Changes to a minibinder against a YbjN domain-containing protein

The starting design was a 63-residue minibinder with an N-terminal loop and two helices, both lying against a YbjN domain-containing protein from Rhodobacterales. All structures and binding outcomes here were computed by structure prediction, and none was measured.

Target sequence: MNINLGIVGAMSAAVLMGTASLAEVTASNASTILDALHEYGYTGTMEKDSDGDPKIASKVSKTDFDVYFYGCTENTNCKSVIFKAGYNLKNGISALKINEWNRNKRFSRAYIDDESDPFLEMDVNLDYDGVGSENFQDTLDWWRVSVENFEDFIDW

Starting design: QRDYDSQNAESYQKYIDYMAENNQQIYDLYKERGASEEKLKRMRKNIDRILKDARERLKEFDQ

Predicted structure:
């Protein structure tokens, strides 16, 4: 009895140490991503993709984008996200111009599909303890800047 | 030298108006849900910053 209470007390002593990991933004809890978007000033609607995994639809500047969740188990407890925007350009854009973006820009990658329509993506690892709220807010600011710069780059 | 398109500037103004309205609705929702004063202050600060930056970018379409 006392030994069991001592073991429980030792686990409670970890609580009494006054330290807890504050992983405020993780992909394992999709609502923390939506909350972070809203706190930053993005819009956001929680949806599901075709596999039933979480997905957030949002918009910034002249761009609609989605936040896709990856590494999910039973459509939850995901490990990472990808911010993704696609652009339907009537005349497309060249692979050489896209390569220019990738050589000169950080925090995003661009590519074209078979119709030469460009896409902009940003991967964010949010596995395990995730990241702190201020760190993720800064990541959201990088996405906005990347989108705005990409819009100008492709003349959207 | 900047090339200005009245359609591009008008389109960007519509984005600013949309964001201002949506961000206010989201702010009000969080307030109704009992978000802390500190969280609401951060939200207001971020919303104001984003709108300010967007309005400054719009000015770059003018001479």
């Amino acid at each position: 009895m006392n030994i069991n209470l001592g073991i429980v007390g030792a686990m409670s002593a970890a609580v009494l140490m006054g330290t807890a990991s504050l992983a405020e933004v993780t992909a394992s809890n999709a609502s923390t991503i939506l909350d972070a978007l809203h706190e930053y000033g993005y819009t956001g609607t929680m949806e599901k993709d075709s596999d039933g995994d979480p997905k957030i639809a949002s918009k910034v500047s002249k761009t609609d984008f989605d936040v896709y969740f990856y590494g999910c188990t039973e459509n939850t407890n995901c490990k990472s996200v990808i911010f993704k925007a696609g652009y339907n350009l009537k005349n497309g854009i060249s692979a050489l111009k896209i390569n220019e973006w990738n050589r000169n820009k950080r925090f995003s990658r661009a590519y074209i599909d078979d119709e030469s329509d460009p896409f902009l993506e940003m991967d964010v690892n949010l596995d395990y303890d995730g990241v702190g709220s201020e760190n993720f807010q800064d990541t959201l600011d990088w996405w906005r800047v990347s989108v705005e710069n990409f819009e100008d780059f492709i003349d959207w | 030298q900047r090339d200005y398109d009245s359609q591009n500037a008008e389109s960007y103004q519509k984005y600013i108006d949309y964001m201002a309205e949506n961000n206010q609705q989201i702010y009000d929702l969080y307030k109704e849900r009992g978000a802390s004063e500190e969280k609401l202050k951060r939200m207001r600060k971020n919303i104001d910053r984003i709108l300010k930056d967007a309005r400054e970018r719009l000015k770059e379409f003018d001479q």

The first helix placed Y15, Y18 and N22 along target T43 and K59 to S61, with I26 and Y30 against target H38. The second laid I50 on target Y40 and G41 and paired K39, R42, R49 and R57 with acidic target side chains. Residues belong to the binder unless marked as the target's. Each design was made from the incumbent, the best so far, initially the starting design.

1. Against the incumbent, the Y18F+N23F variant lost on predicted affinity. F18 kept the tyrosine's packing against target T43 and K59, but F23 gave up the asparagine's hydrogen bond to the backbone of target G41 and found no lasting partner. The binder shifted, parting I50 from target G41 and R57 from target S61. Neither change was tested alone.

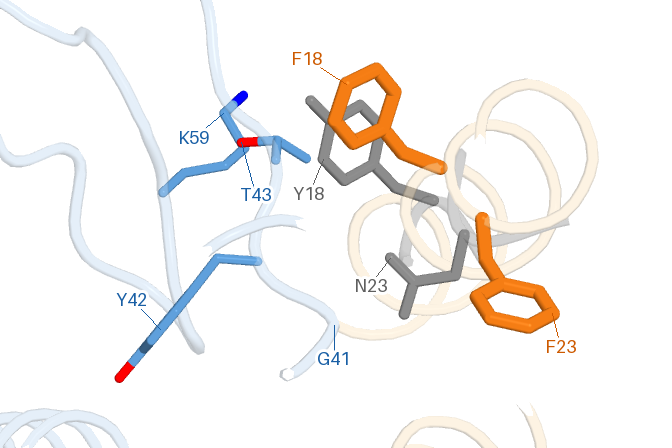
Y18F+N23F beside target G41, Y42, T43 and K59, with old side chains gray, new ones orange and target residues blue. The close-ups each come from a single predicted structure, whose polar contacts are dashed; a bond that most other predictions lack is treated as absent in the text.

2. The bottom line on Y30E+I50V was much poorer predicted binding. Y30 had hydrogen-bonded to target D35 and H38, and I50 had covered target Y40 and G41. The variant could not be placed reliably. A carboxylate near target D35 may have been repelled, and the shorter valine may have loosened the packing.

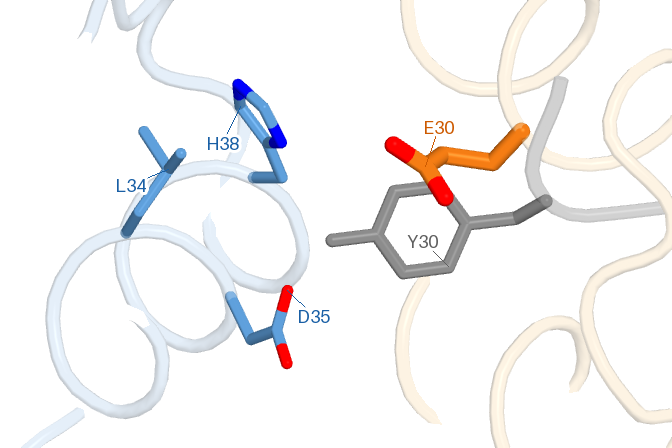
Y30E beside target L34, D35 and H38.

3. The modelled effect of I26K on affinity was strongly detrimental. I26 had rested against target H38, and with lysine there no dependable binding mode emerged. That ring probably suits a compact nonpolar neighbour better than a flexible, charged one.

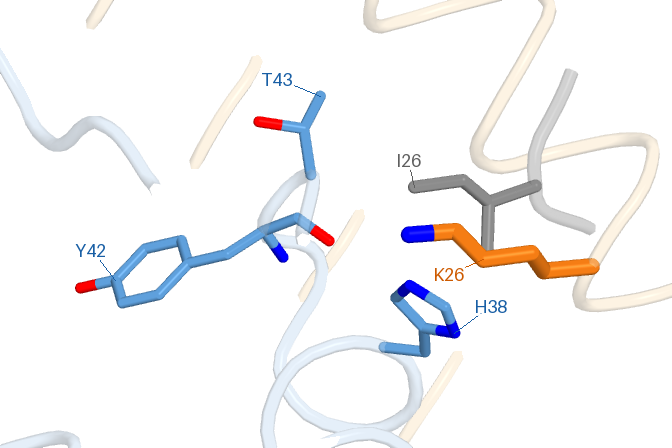
I26K beside target H38, Y42 and T43.

4. For the Y30I+R42S variant, the computed strength of binding shrank. Isoleucine lacks the hydroxyl that Y30 had offered target D35 and H38, and serine cannot replace the salt bridge from R42 to target E39. The variant's placement was uncertain, and either loss could have contributed.

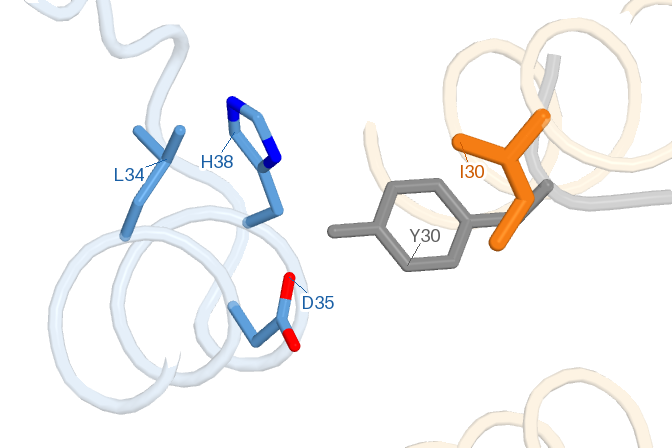
Y30I beside target L34, D35 and H38.

5. In the prediction, Y30A seemed to hurt binding badly. Alanine removed both the ring that lay on target H38 and the hydrogen bonds to target D35 and H38, leaving no convincing complex. This change isolated the tyrosine's importance, though it did not separate ring from hydroxyl.

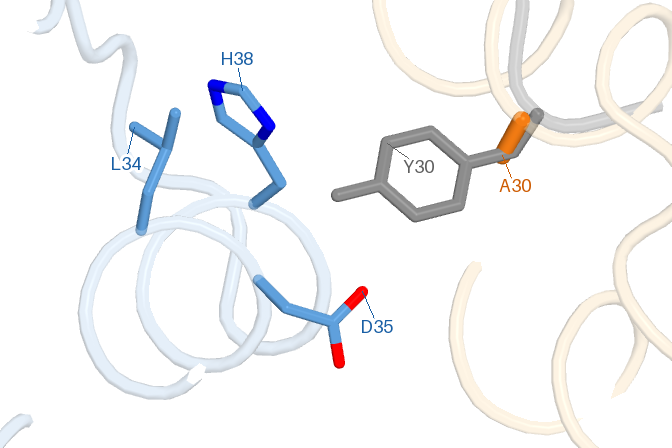
Y30A laid onto the earlier pose, beside target L34, D35 and H38.

6. N46I+R49H+I50V was predicted to make a far poorer binder than the incumbent. All three original residues had touched target Y40. N46 had also hydrogen-bonded to target Q137 and the target E39 backbone, while R49 had paired with target D141. No clear pose remained, perhaps because polar links and packing were weakened together.

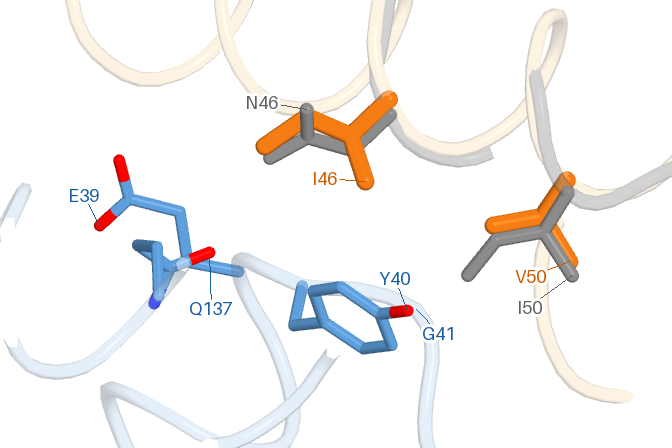
N46I+I50V laid onto the earlier pose, beside target E39, Y40, G41 and Q137.

7. Against the incumbent, the Y18E variant won on predicted affinity and was carried forward. Y18 had leaned on target T43 and K59, whereas E18 made no persistent contact. Longer-range attraction to target K59 was possible, but the contacts did not explain the gain.

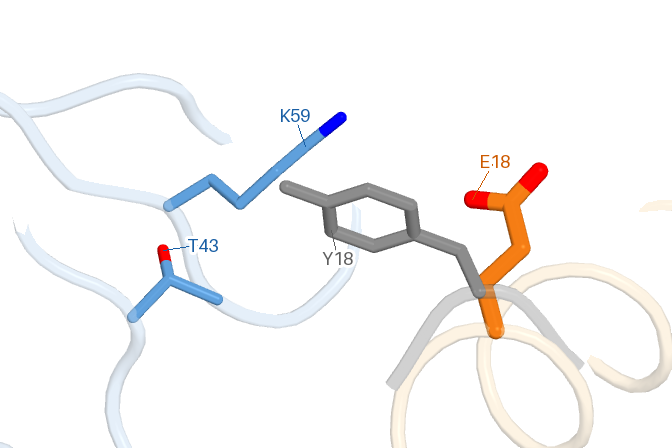
Y18E beside target T43 and K59.

8. D3E+Y12K came down to poorer modelled binding. Neither acid at position 3 engaged the target steadily. Y12 had only grazed target S61 and E148, and K12 formed a salt bridge with target D152, but R57 lost its hydrogen bond to target S61. The lysine may have competed with R57, which already used the same acid.

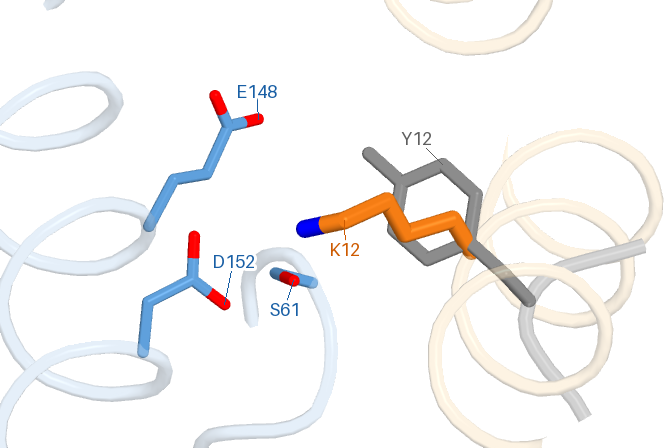
Y12K beside target S61, E148 and D152.

9. The expected effect of E38A on affinity was essentially none. Neither glutamate nor alanine at this second-helix position held on to the target. R42 lost its packing against target E39 at no evident cost, and the incumbent stayed.

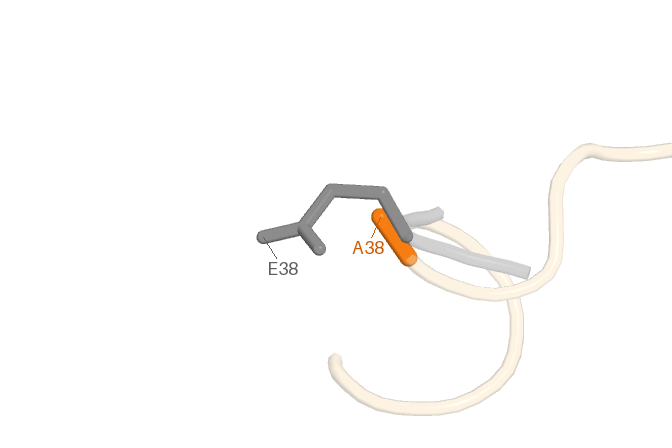
E38A, with no target residue near enough to draw.

10. With Y30L+R42K, predicted binding strength fell sharply. Leucine could not reproduce the tyrosine's hydrogen bonds to target D35 and H38. Lysine kept the charge that R42 had presented to target E39, yet the complex was poorly defined. Losing Y30 could have been enough, judging by Y30A, so the cost of R42K remained unknown.

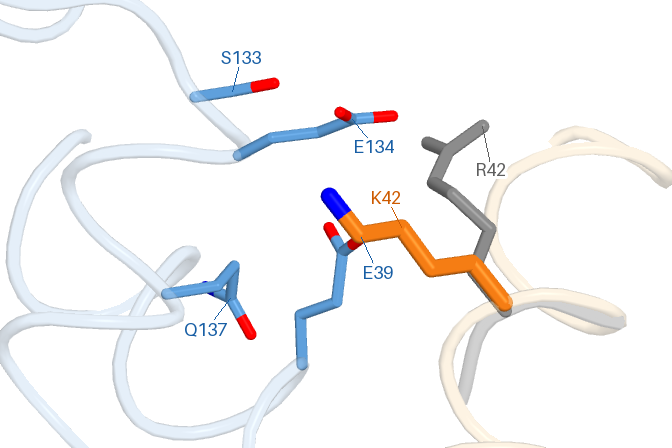
R42K laid onto the earlier pose, beside target E39, S133, E134 and Q137.

11. As modelled, Y30M+I50L seemed to hurt binding. L50 covered target Y40 and G41 as isoleucine had, but M30 kept none of the tyrosine's hold on target D35 and H38. R57 also lost its hydrogen bond to the target E148 backbone. The missing tyrosine was a plausible cause, although I50L was not tested separately.

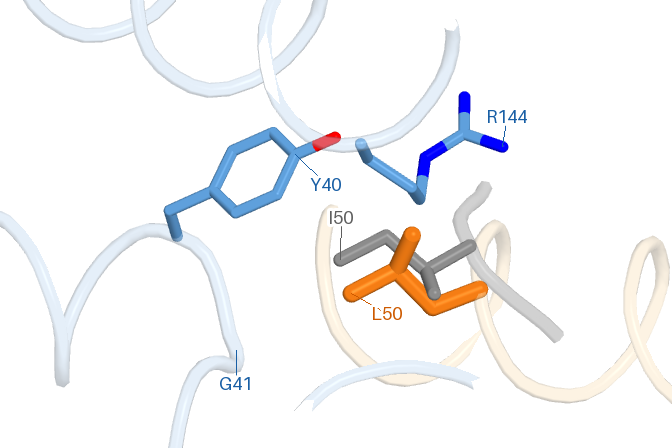
I50L beside target Y40, G41 and R144.

12. N23H+N46S+R57K was expected to bind far more weakly than the incumbent. The asparagines had hydrogen-bonded to the backbone of target G41 and E39, and R57 had linked target S61, E148, E151 and D152. The variant had no trustworthy placement. All three replacements were polar, suggesting that reach and geometry mattered in at least one place.

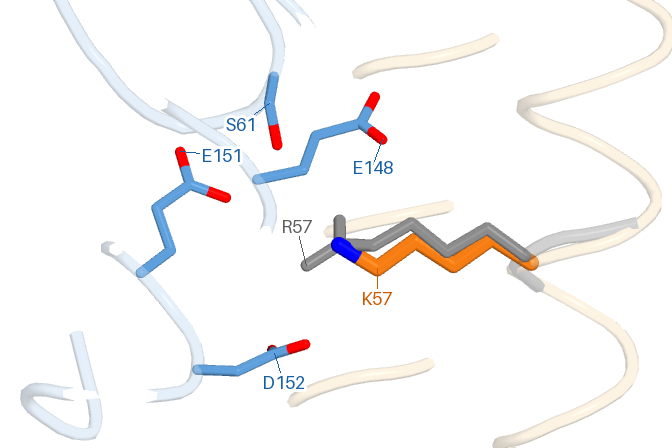
R57K laid onto the earlier pose, beside target S61, E148, E151 and D152.

13. Against the incumbent, Y4L+Y30L+K39N lost heavily on computed affinity. Y4 had lain against target W156, Y30 had held target D35 and H38, and K39 had formed a salt bridge with target D35. No reliable arrangement was found. Removing both partners of that aspartate may have been costly, but the changes could not be judged individually.

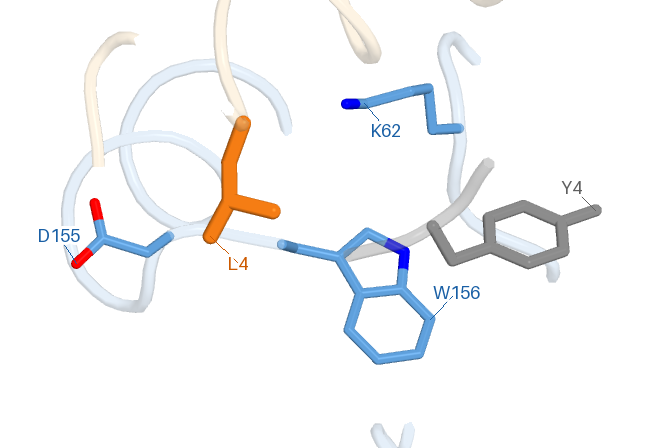
Y4L laid onto the earlier pose, beside target K62, D155 and W156.

14. The bottom line on D3N was greatly improved predicted binding, and this design became the incumbent. D3 had lacked a stable partner. N3 nestled among target T63, D64, Y87 and W156 and hydrogen-bonded to the backbone of target D64 and G86, while its own backbone paired with that of target G86 and N88. The binder shifted, bringing Q1 onto target D64 to D66 and taking Y15 off target V60 and S61. Asparagine is neutral and can donate hydrogen bonds, which probably let the loop settle where carbonyls and target D64 had disfavored aspartate.

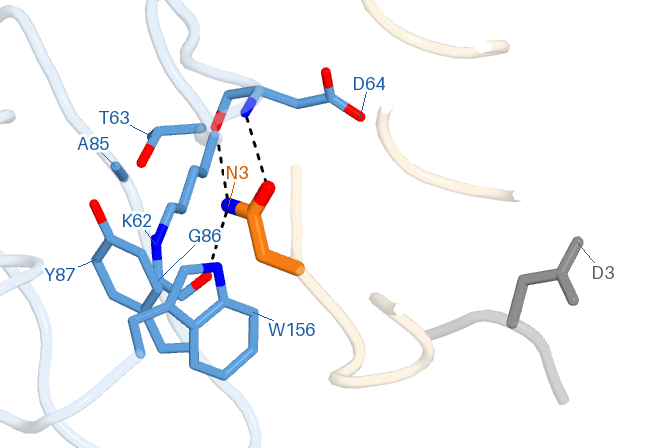
D3N, with the old binder laid onto the new pose, beside target T63, D64, G86, Y87 and W156.

15. The computed effect of N23L+F61Y on affinity was beneficial, and both changes were kept. L23 traded a hydrogen bond to the target G41 backbone for packing against target Y42 and T43, and I50 also reached target Y42. Y61 lay against target K62 as phenylalanine had. Q1 lost a hydrogen bond to the target F65 backbone, and M19 left target V60. The added nonpolar packing may have outweighed these losses, but neither change was isolated.

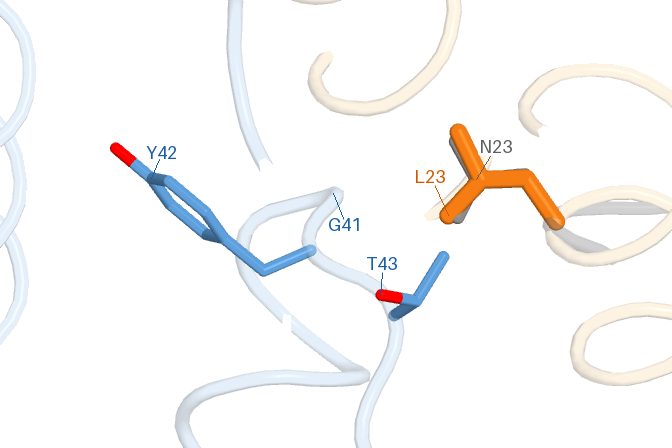
N23L beside target G41, Y42 and T43.

16. For M19E+N22Q+A54Q, the modelled strength of binding grew, and all three changes joined the incumbent. E19 stayed against target K59, now with a complementary charge, and Q22 hydrogen-bonded to that lysine where N22 had touched target T43. Q54 bonded to the target S61 backbone, which alanine had not reached. S6 replaced D5 against target W156, while D53 lost both a salt bridge to target R144 and an unfavorable approach to target E148. The new polar contacts plausibly helped, in unknown shares.

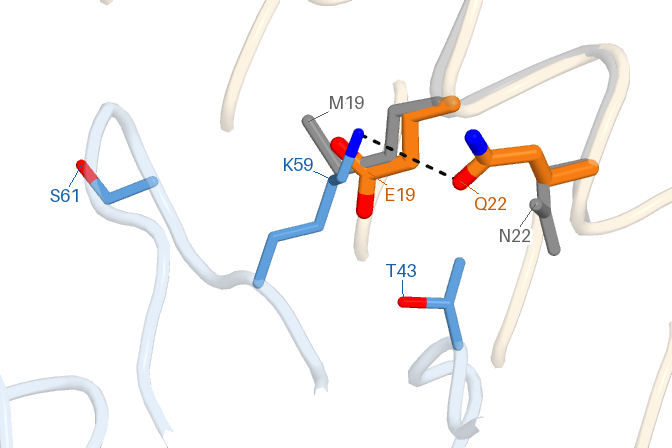
M19E+N22Q beside target T43, K59 and S61.

17. In the prediction, R2K+N3T seemed to hurt binding. K2 retained the salt bridges to target D113 and D117 and added one to target E115, but lost arginine's hydrogen bond to target N88. T3 kept the backbone pairing but lost packing against target T63, D64 and Y87 and the additional hydrogen bond to target G86. Elsewhere, R49 and D53 regained salt bridges, while Y12 and E60 lost polar links to target S61 and K62. A poorer loop fit may have outweighed the added charge pairs.

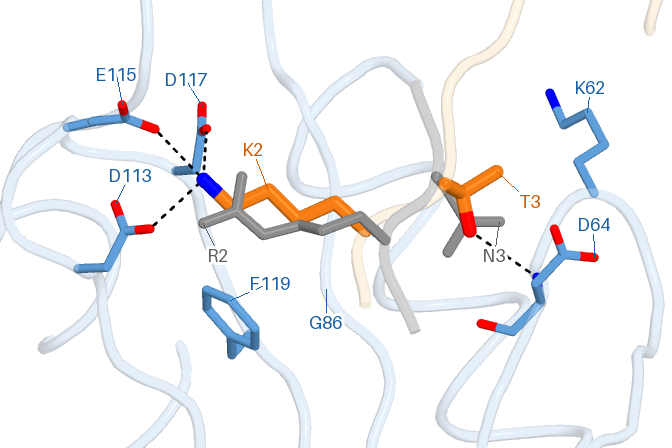
R2K+N3T beside target D64, G86, D113, E115, D117 and F119.

18. L23F+N46F was predicted to be on par with the incumbent and was not kept. F23 extended leucine's contacts with target Y42 and T43 to target H38 and G41. F46 lay against target Y40 and Q137 but gave up the hydrogen bond to the target E39 backbone. R42, M43 and I47 also gained packing, so broader contact may have offset the lost bond.

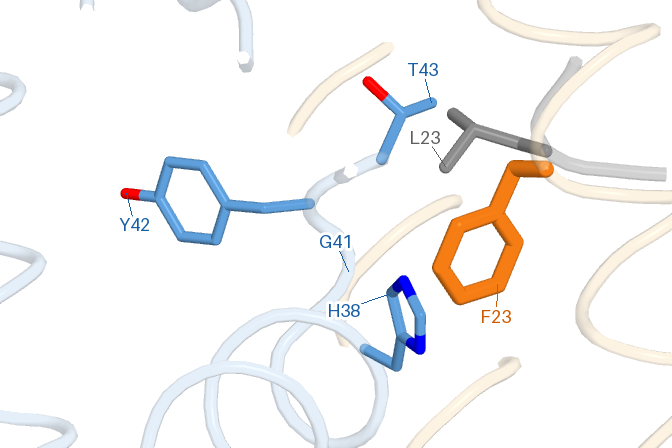
L23F beside target H38, G41, Y42 and T43.

19. Against the incumbent, I47V tied on predicted affinity and was not adopted. Both side chains only brushed target G41, so the missing methyl group probably mattered little to the interface.

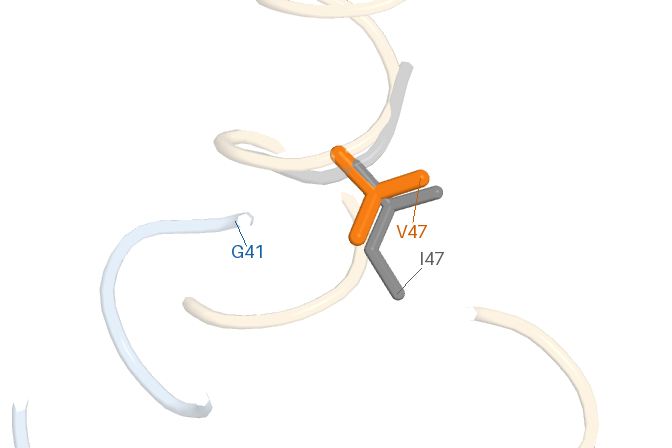
I47V beside target G41.

The best design overall was design 16, carrying D3N+Y18E+M19E+N22Q+N23L+A54Q+F61Y. It had a confidently modelled interface and was predicted to bind far better than the start.

Final design: QRNYDSQNAESYQKYIDEEAEQLQQIYDLYKERGASEEKLKRMRKNIDRILKDQRERLKEYDQ

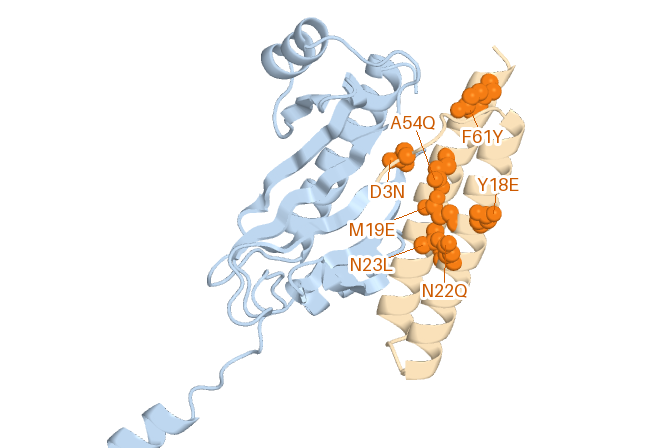
The whole final complex, with the target pale blue, the binder pale orange and side chains that differ from the start as orange spheres.

Against this target, the predictions favored a loop fitted to the strand residues around target D64 and G86. Asparagine at position 3 gave the largest gain, with R2 beside it pairing with target D113 and D117. At target D35 and H38, they favored tyrosine at 30 and nonpolar isoleucine at 26. Every design that replaced Y30 fared worse, and lysine at 26 and an acid at 3 were also choices to avoid.

Glutamate was preferred to tyrosine at 18, for unclear reasons. Evidence from combined changes supported hydrophobic residues at 23 and 50 over target G41 to T43, acidic or amide side chains at 19 and 22 near target K59, and glutamine at 54 reaching target S61. It also favored keeping K39, R42 and R57 opposite the target's acidic helices. An extra salt bridge or a larger ring did not reliably improve predicted binding when existing hydrogen bonds were lost along the way.